# Designing a nanobody against an Oikopleura dioica RING-type E3 ubiquitin transferase

This site poses a mixed chemical problem: exposed leucines lie beside glutamates on a largely helical surface. Covering a leucine is generally favorable, whereas taking water away from a carboxylate is costly unless a polar partner replaces it. The target is a RING-type E3 ubiquitin transferase from Oikopleura dioica, possibly just one domain of it, and the binder is a nanobody with three variable loops, CDR1 to CDR3.

Target sequence: MPNIFDQLHKEGKQLFEAKKYHQARQSFSEALLLSPDDPSMFCCGKILCSMNQANMGQALSDAEEFVGLCPNDFNAHHYLGLVHMSLDNHEDALNALATANRLKLAQDKSYAEFPSEDDDVFV

Starting nanobody: QVQLQESGGGLVQAGGSLRLSCAASGRTSSIEAMGWFRQAPGKEREFVAAVIVSSGNTYNADSVKGRFTISRDNAKNTVSLQMNSLKPEDTAVYYCAATAEGPVRYSEYTYWGQGTQVTVSS

Structure prediction before any mutation:
């Protein structure tokens, strides 16, 4: 049986694809209140709903929530940057996007520094 | 900021019933959802049931649907879990949880109780 969070995400995404953005956002918001282990997919959904409704004040609040819940997730800063760009807050957008890029590069560098022990490394 | 006190755990035979209760104190006006998680020995903590304060909507894990009922007493800031048709696999420590608006703008925080043991014997 899929867990409750997989079901809630699927339902919210279906509402989003049907362009029922208010209902989709409410579904994602309620899922977050249930303390999911991985809140990022619901946070992304909320931001996209708010942006598609052109409610940019709410979109900014939703993006700030994502950063608060997941400060080291590059997606949180990426979405914050997109929201600021849509608001013509160019300095804030550049700062958020730079943070997102730094976090993405740190993640990629971490993978490159720990190759599989099965790989023959000529040091 | 929010304190949670569970009660009602214990030992019961399979097929029996128990009612868990959880009382919230502190910044209770900031609570947006209350519910229950459980953790059996050697397993990860899992969601059981919750109620959303603003909508009254309830959510249940599939494993407990039709057997467990969550309810909330708004006046007392308590949430209860009525557990019917209990099975040995329901044996776990049950944790009350509350998700509340945090002290800074646009923050959320989940508060946890200390847990109450539920043991279902065959």
């Amino acid at each position: 049986m899929p867990n409750i969070f997989d079901q809630l995400h699927k339902e919210g995404k279906q509402l989003f694809e049907a362009k029922k953005y208010h209902q989709a956002r409410q579904s994602f918001s309620e899922a977050l209140l249930l303390s999911p282990d991985d809140p990022s997919m619901f946070c992304c959904g909320k931001i996209l709903c708010s942006m598609n409704q052109a409610n940019m004040g709410q979109a900014l609040s939703d993006a700030e929530e994502f950063v608060g819940l997941c400060p080291n997730d590059f997606n949180a800063h990426h979405y914050l940057g997109l929201v600021h760009m849509s608001l013509d807050n160019h300095e804030d957008a550049l700062n958020a996007l730079a943070t997102a890029n730094r976090l993405k590069l740190a993640q990629d560098k971490s993978y490159a520094e720990f190759p599989s022990e099965d790989d023959d490394v000529f040091v | 900021q929010v304190q949670l006190q569970e009660s009602g755990g214990g030992l019961v035979q399979a097929g029996g019933s128990l009612r868990l209760s959880c009382a919230a104190s502190g910044r209770t006006s900031s609570i947006e959802a209350m519910g229950w998680f459980r953790q059996a020995p050697g397993k990860e903590r899992e969601f059981v049931a919750a109620v959303i304060v603003s909508s009254g909507n309830t959510y249940n894990a599939d494993s407990v649907k039709g057997r467990f009922t969550i309810s909330r007493d708004n006046a007392k800031n308590t949430v209860s879990l009525q557990m019917n048709s209990l099975k040995p696999e329901d044996t776990a420590v049950y944790y009350c949880a509350a998700t509340a608006e945090g002290p800074v703008r646009y923050s959320e925080y989940t508060y946890w109780g200390q847990g109450t043991q539920v043991t279902v014997s065959s």

All structures and binding effects here come from computed models of the complex, not from measurements. Residues are numbered sequentially along each chain, without an antibody numbering scheme.

1. With N57Q, the predicted affinity of the binder for the target falls below that of the starting design. Asn57, in CDR2, hydrogen-bonds to target Glu30. Glutamine offers the same amide one carbon farther out, yet the mutant cannot be placed reliably on the target, which suggests that reach matters here.

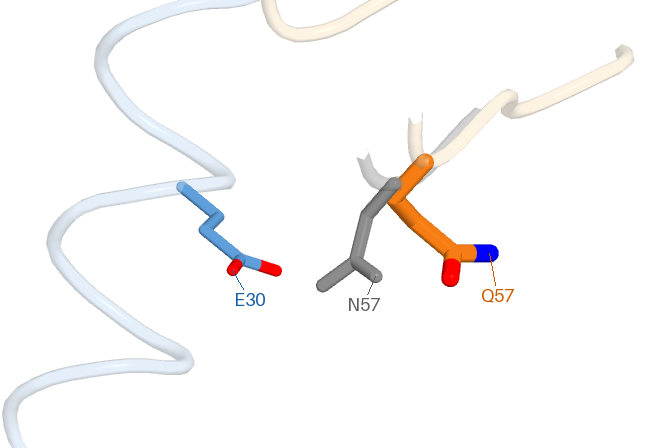
N57Q beside target Glu30, with the old side chain in gray, the new one in orange and the target in blue. Only one of the repeated predictions is pictured each time, with dashes for its possible hydrogen bonds; some don't hold up in repeat predictions, and the text doesn't count them.

2. With E32G, A50P and E108H, the binder is expected to bind less avidly. Originally, CDR1 Glu32 rests against target Leu33, CDR2 Ala50 grazes target Leu34, and CDR3 Glu108 lies near the like charge of target Glu65. The mutant yields no trustworthy complex. Glycine or proline could disturb the backbone, but no single mutation can be blamed.

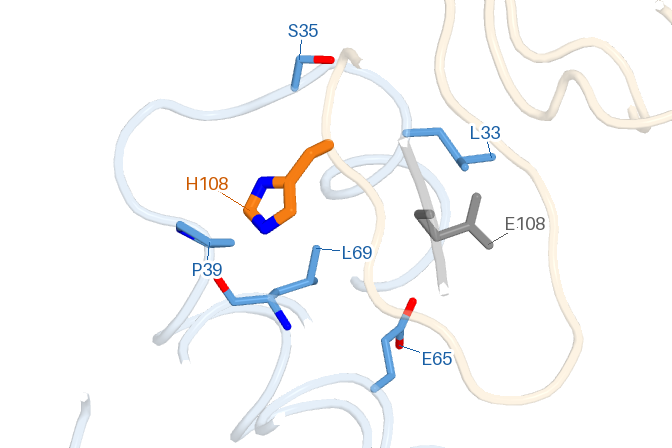
E108H, overlaid on the earlier design's pose, with target Leu33, Ser35, Glu65 and Leu69.

3. Together, A33V, Y59F and Y106F weaken predicted binding. Valine adds bulk where CDR1 Ala33 meets target Leu33. The phenylalanines remove the hydroxyls of CDR2 Tyr59 and CDR3 Tyr106, residues that hydrogen-bond to target Glu30 and Ser61, respectively. With no dependable model of the bound mutant, crowding and lost hydrogen bonds both remain possible causes.

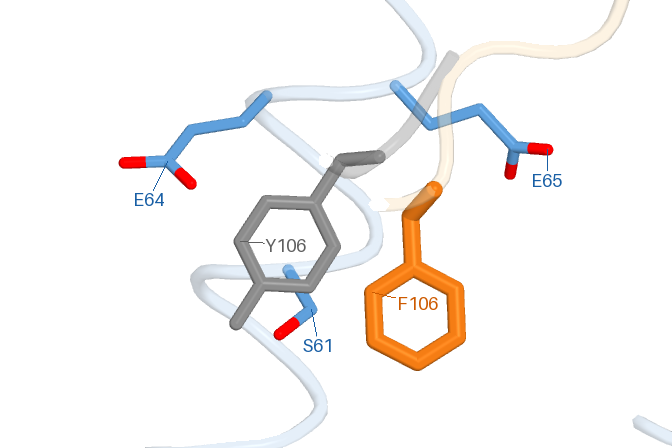
Y106F, overlaid on the earlier design's pose, with target Ser61, Glu64 and Glu65.

4. With Y106Q, the computed affinity drops. Binder Tyr106 lies against target Ser61 and Glu64, hydrogen-bonding to the serine. Glutamine may fit this spot less well, but the mutant's placement is too uncertain to show how.

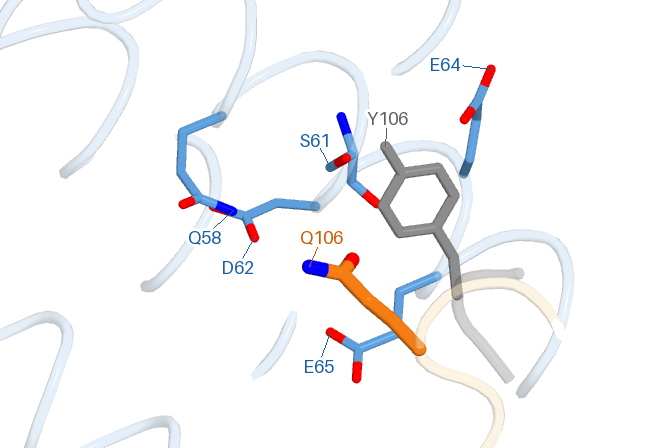
Y106Q among target Gln58, Ser61, Asp62, Glu64 and Glu65.

5. With N57G, the binder is predicted to hold the target less tightly. Glycine removes the side chain that reaches target Glu30, and no convincing binding mode emerges. Since both lengthening and removing it do harm, binder Asn57 seems to put its amide at a suitable distance. The starting design remains the best so far.

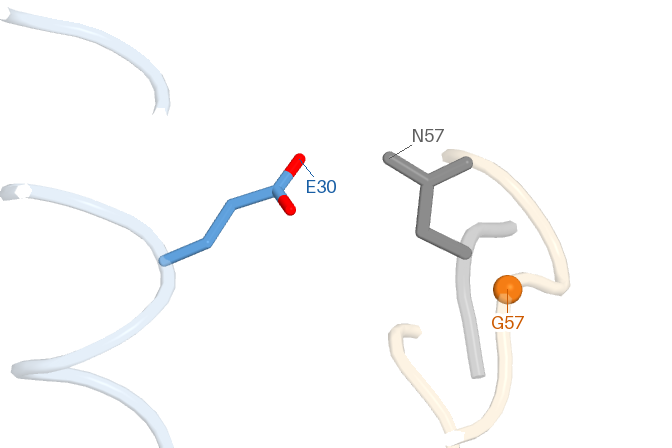
N57G next to target Glu30.

6. E108L strengthens predicted binding to the target. CDR3 Glu108 holds a negative charge close to target Glu65, whereas leucine is neutral and settles against target Leu33 and Leu69. The mutation probably both relieves repulsion and covers hydrophobic surface. This mutant becomes the best design so far.

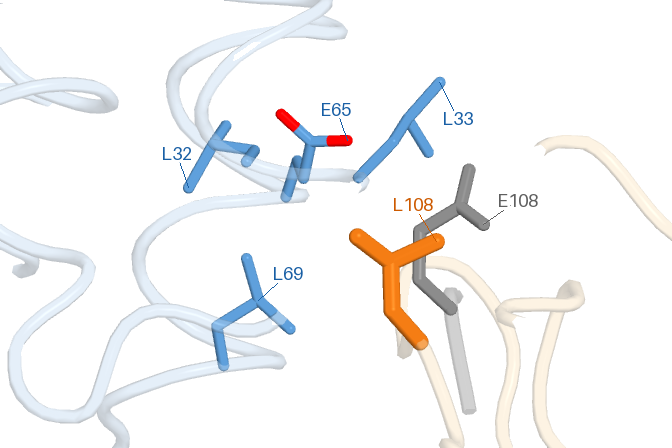
E108L with target Leu32, Leu33, Glu65 and Leu69.

7. With S55N added, the modelled affinity falls. Serine and asparagine at this CDR2 position both hydrogen-bond to target Glu30, and binder Thr110 even gains packing against target Ser35. The contacts do not explain the loss, and the mutant is set aside.

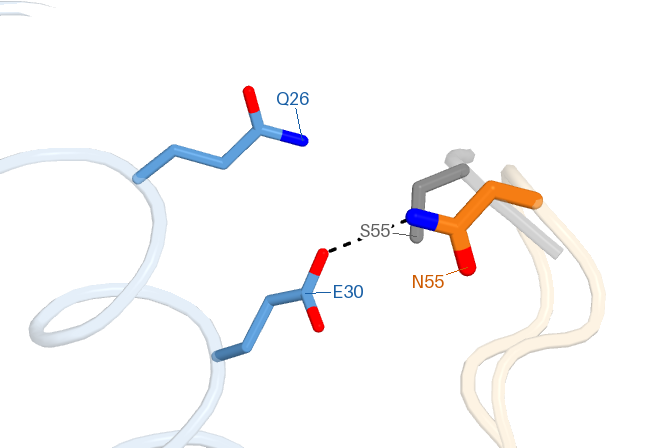
S55N near target Gln26 and Glu30.

8. With S55N, V104L and Y106R, the binder is expected to bind more avidly. Binder Asn55 keeps the bond to target Glu30, and CDR3 position 104 makes no lasting contact before or after. Binder Tyr106, by now lying against target Glu64 and Glu65, gives way to an arginine that only brushes Glu65, while binder Ile52 loses contact with target Glu30. Longer-range attraction between arginine and these acids might explain what the contacts do not, though its effect is not isolated. All three mutations carry forward.

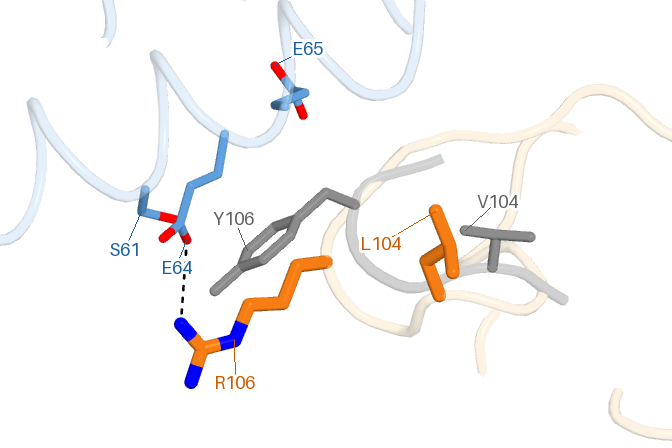
Y106R and V104L with target Ser61, Glu64 and Glu65.

9. The combination of N55S, E101R and Y109T strengthens computed binding. In CDR3, Glu101 has no stable partner, but Arg101 forms a salt bridge with target Glu65. The restored binder Ser55 still hydrogen-bonds to target Glu30, against which binder Ile52 and Tyr59 now pack. Binder position 109 makes no persistent contact either way. The salt bridge is a plausible contributor, and this triple mutant becomes the best design so far.

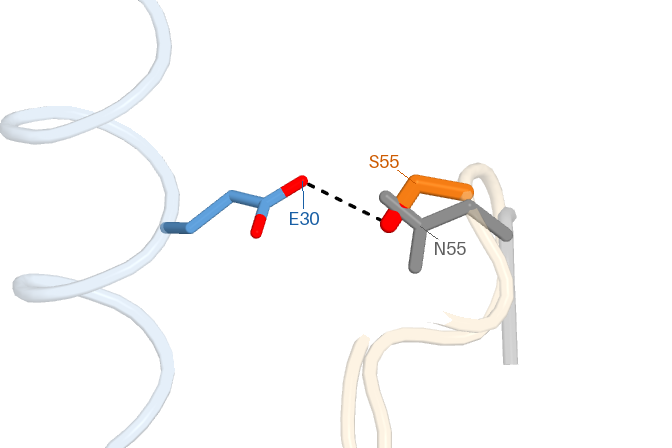
N55S beside target Glu30.

10. With S55R, R101V and R106G, the predicted affinity falls sharply. Binder Arg55 replaces serine's hydrogen bond to target Glu30 with a salt bridge and also bonds to target Gln26, while binder Arg105 pairs with target Glu64. However, the bridge from position 101 to target Glu65 disappears, as does the packing of binder Arg106 on target Glu64 and of binder Tyr59 on target Glu30. The new valine and glycine scarcely reach the target. The gains apparently cannot repay these losses.

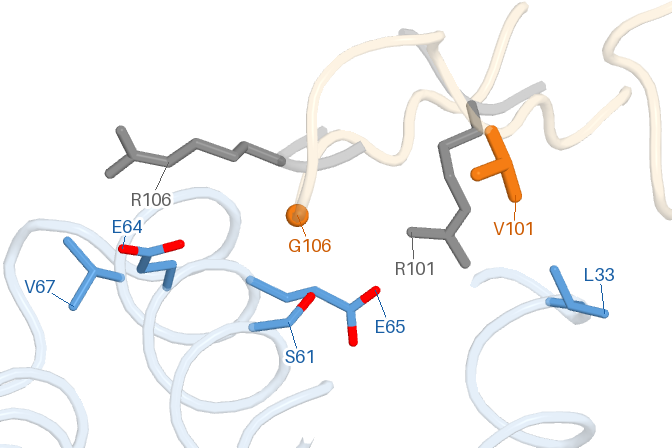
R106G and R101V with target Leu33, Ser61, Glu64 and Glu65.

11. With E32I, T99L and T110I, the binder is modelled as binding far less avidly. CDR3 Thr99 and Thr110 both hydrogen-bond to target Ser35, and Thr99 also bonds to the backbone of target Leu33, the residue that binder Glu32 touches. The hydrophobic replacements give no credible complex. Losing both threonine hydroxyls is a likely cause, although the three effects cannot be separated.

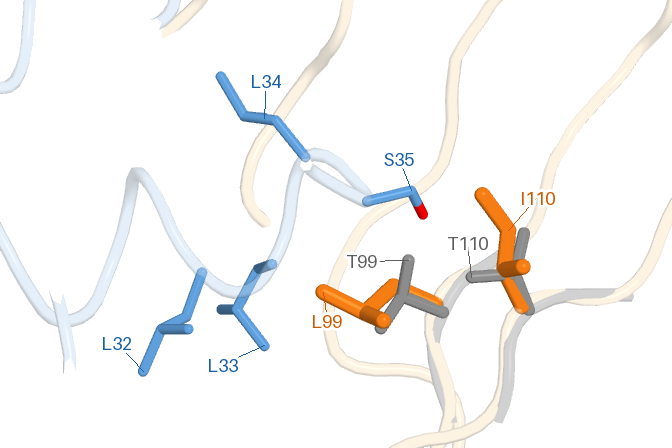
T99L and T110I, overlaid on the earlier design's pose, with target Leu32 through Ser35.

12. Introducing N57H, T99Y and R105T greatly weakens predicted binding. Binder Arg105 only skims target Glu65, but binder Asn57 bonds to target Glu30, and binder Thr99 to target Leu33 and Ser35. Rings may be unable to reproduce the bonds of these small side chains, though the mutant's bound position is too uncertain to tell.

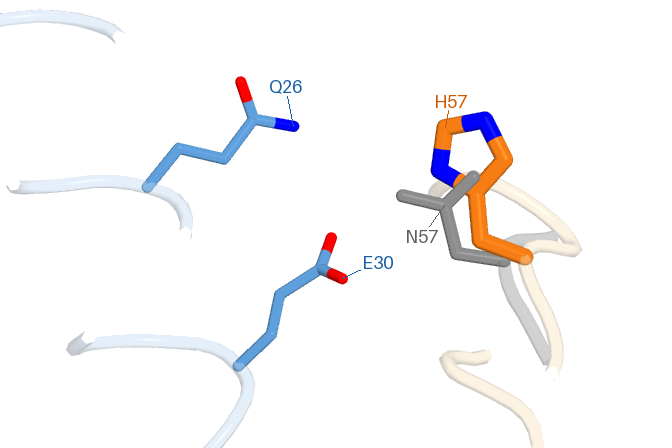
N57H, overlaid on the earlier design's pose, with target Gln26 and Glu30.

13. With R101T, the computed affinity drops steeply. Threonine, short and neutral, loses the salt bridge to target Glu65 and finds no consistent partner. Binder Tyr59 also stops packing against target Glu30. This single mutation isolates the value of binder Arg101 and suggests that a long, positive side chain suits the position, consistent with the glutamate and valine versions.

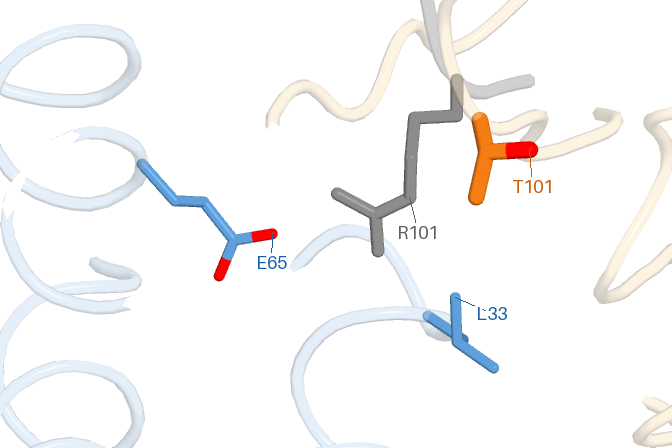
R101T with target Leu33 and Glu65.

14. With S55N, N57D and L108F, the binder is expected to bind much less tightly. Binder Ser55 and Asn57 both hydrogen-bond to target Glu30, which aspartate would tend to repel. Phenylalanine may be too bulky where binder Leu108 meets target Leu33 and Leu69. No reliable complex is available to distinguish these explanations.

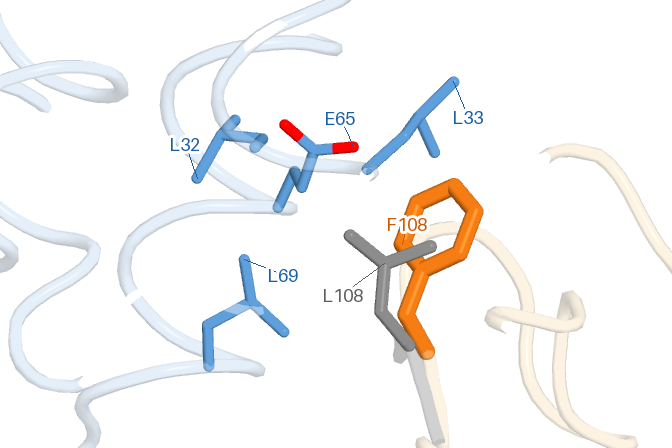
L108F, overlaid on the earlier design's pose, with target Leu32, Leu33, Glu65 and Leu69.

15. Together, Y59R, T99Q and R106F markedly weaken modelled binding. Binder Arg59 retains tyrosine's contacts with target Leu8 and Leu34 but abandons target Glu30 for a salt bridge with Glu11. Binder Gln99 still touches target Leu33, yet trades threonine's hydrogen bonds for one to the target Leu32 backbone. Binder Phe106 lies against target Glu64 and Glu65 without arginine's charge. Binder Ile52 also loses target Leu33, and binder Ser55 its bond to target Glu30, suggesting a broadly disturbed interface.

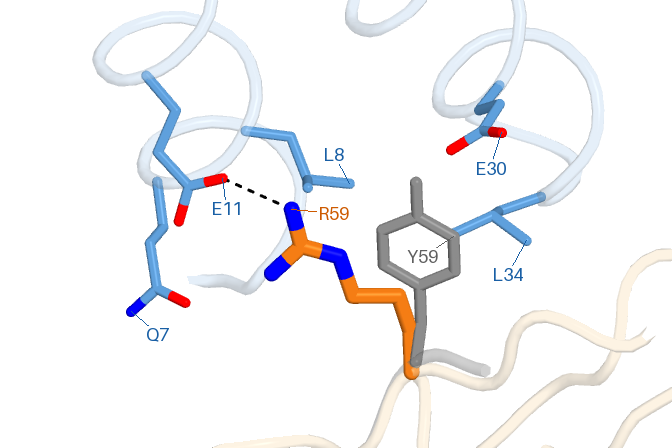
Y59R with target Gln7, Leu8, Glu11, Glu30 and Leu34.

16. With T99I, the predicted affinity falls a long way. Isoleucine keeps threonine's branching but is larger and has no hydroxyl, and the mutant finds no well-defined place on the target. Binder Thr99 probably suits this spot by being compact enough to sit against target Leu33 while hydrogen-bonding to its backbone and to target Ser35.

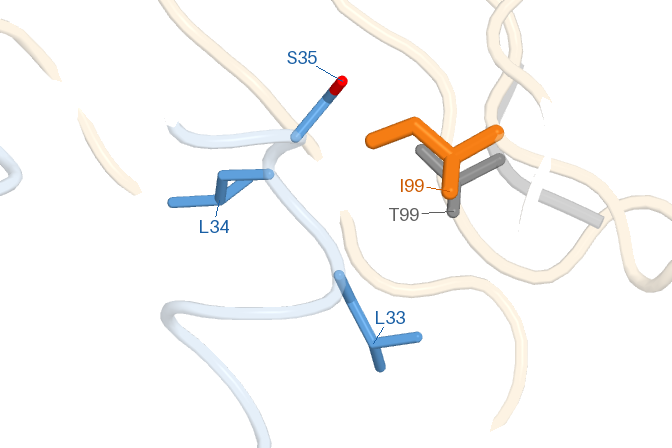
T99I with target Leu33, Leu34 and Ser35.

The best design overall is mutant 9, which differs from the start by E101R, V104L, Y106R, E108L and Y109T. It is predicted to bind far better than the starting nanobody, with moderate confidence in the modelled interface.

Final sequence: QVQLQESGGGLVQAGGSLRLSCAASGRTSSIEAMGWFRQAPGKEREFVAAVIVSSGNTYNADSVKGRFTISRDNAKNTVSLQMNSLKPEDTAVYYCAATARGPLRRSLTTYWGQGTQVTVSS

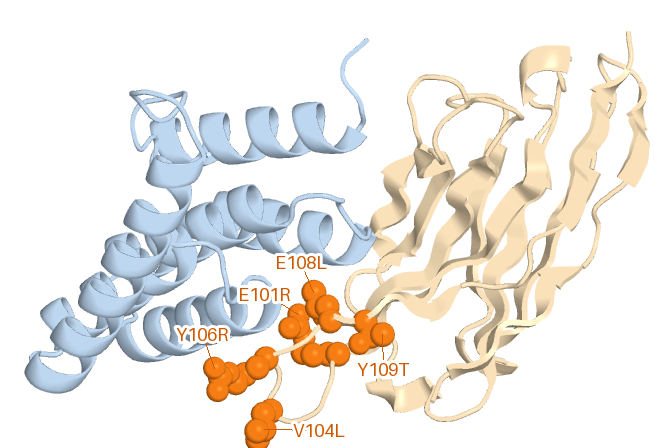
The whole final complex, with the target in pale blue, the binder in pale orange and the side chains that differ from the start as orange spheres.

The predictions favor a binder that covers the target's leucines while giving their polar neighbors suitable partners. Binder Glu32, Ala33, Ile52 and an aliphatic Leu108 gather around target Leu33. From the framework, Phe47 covers target Ile4 and Leu34, Phe37 meets target Ser35, and Asp62 bonds to target Gln7. Neutral hydrogen-bond donors, binder Ser55, Asn57 and Tyr59, suit target Glu30, and small hydroxyl-bearing residues, binder Thr99 and Thr110, suit target Ser35.

Facing target Glu64 and Glu65, the predictions favor positive charge, clearly at binder position 101 and more tentatively at 106. They disfavor glutamate at binder position 108, a change of length at 57, short neutral residues at 101 and larger ones at 99, as well as new salt bridges gained at the expense of the existing polar contacts.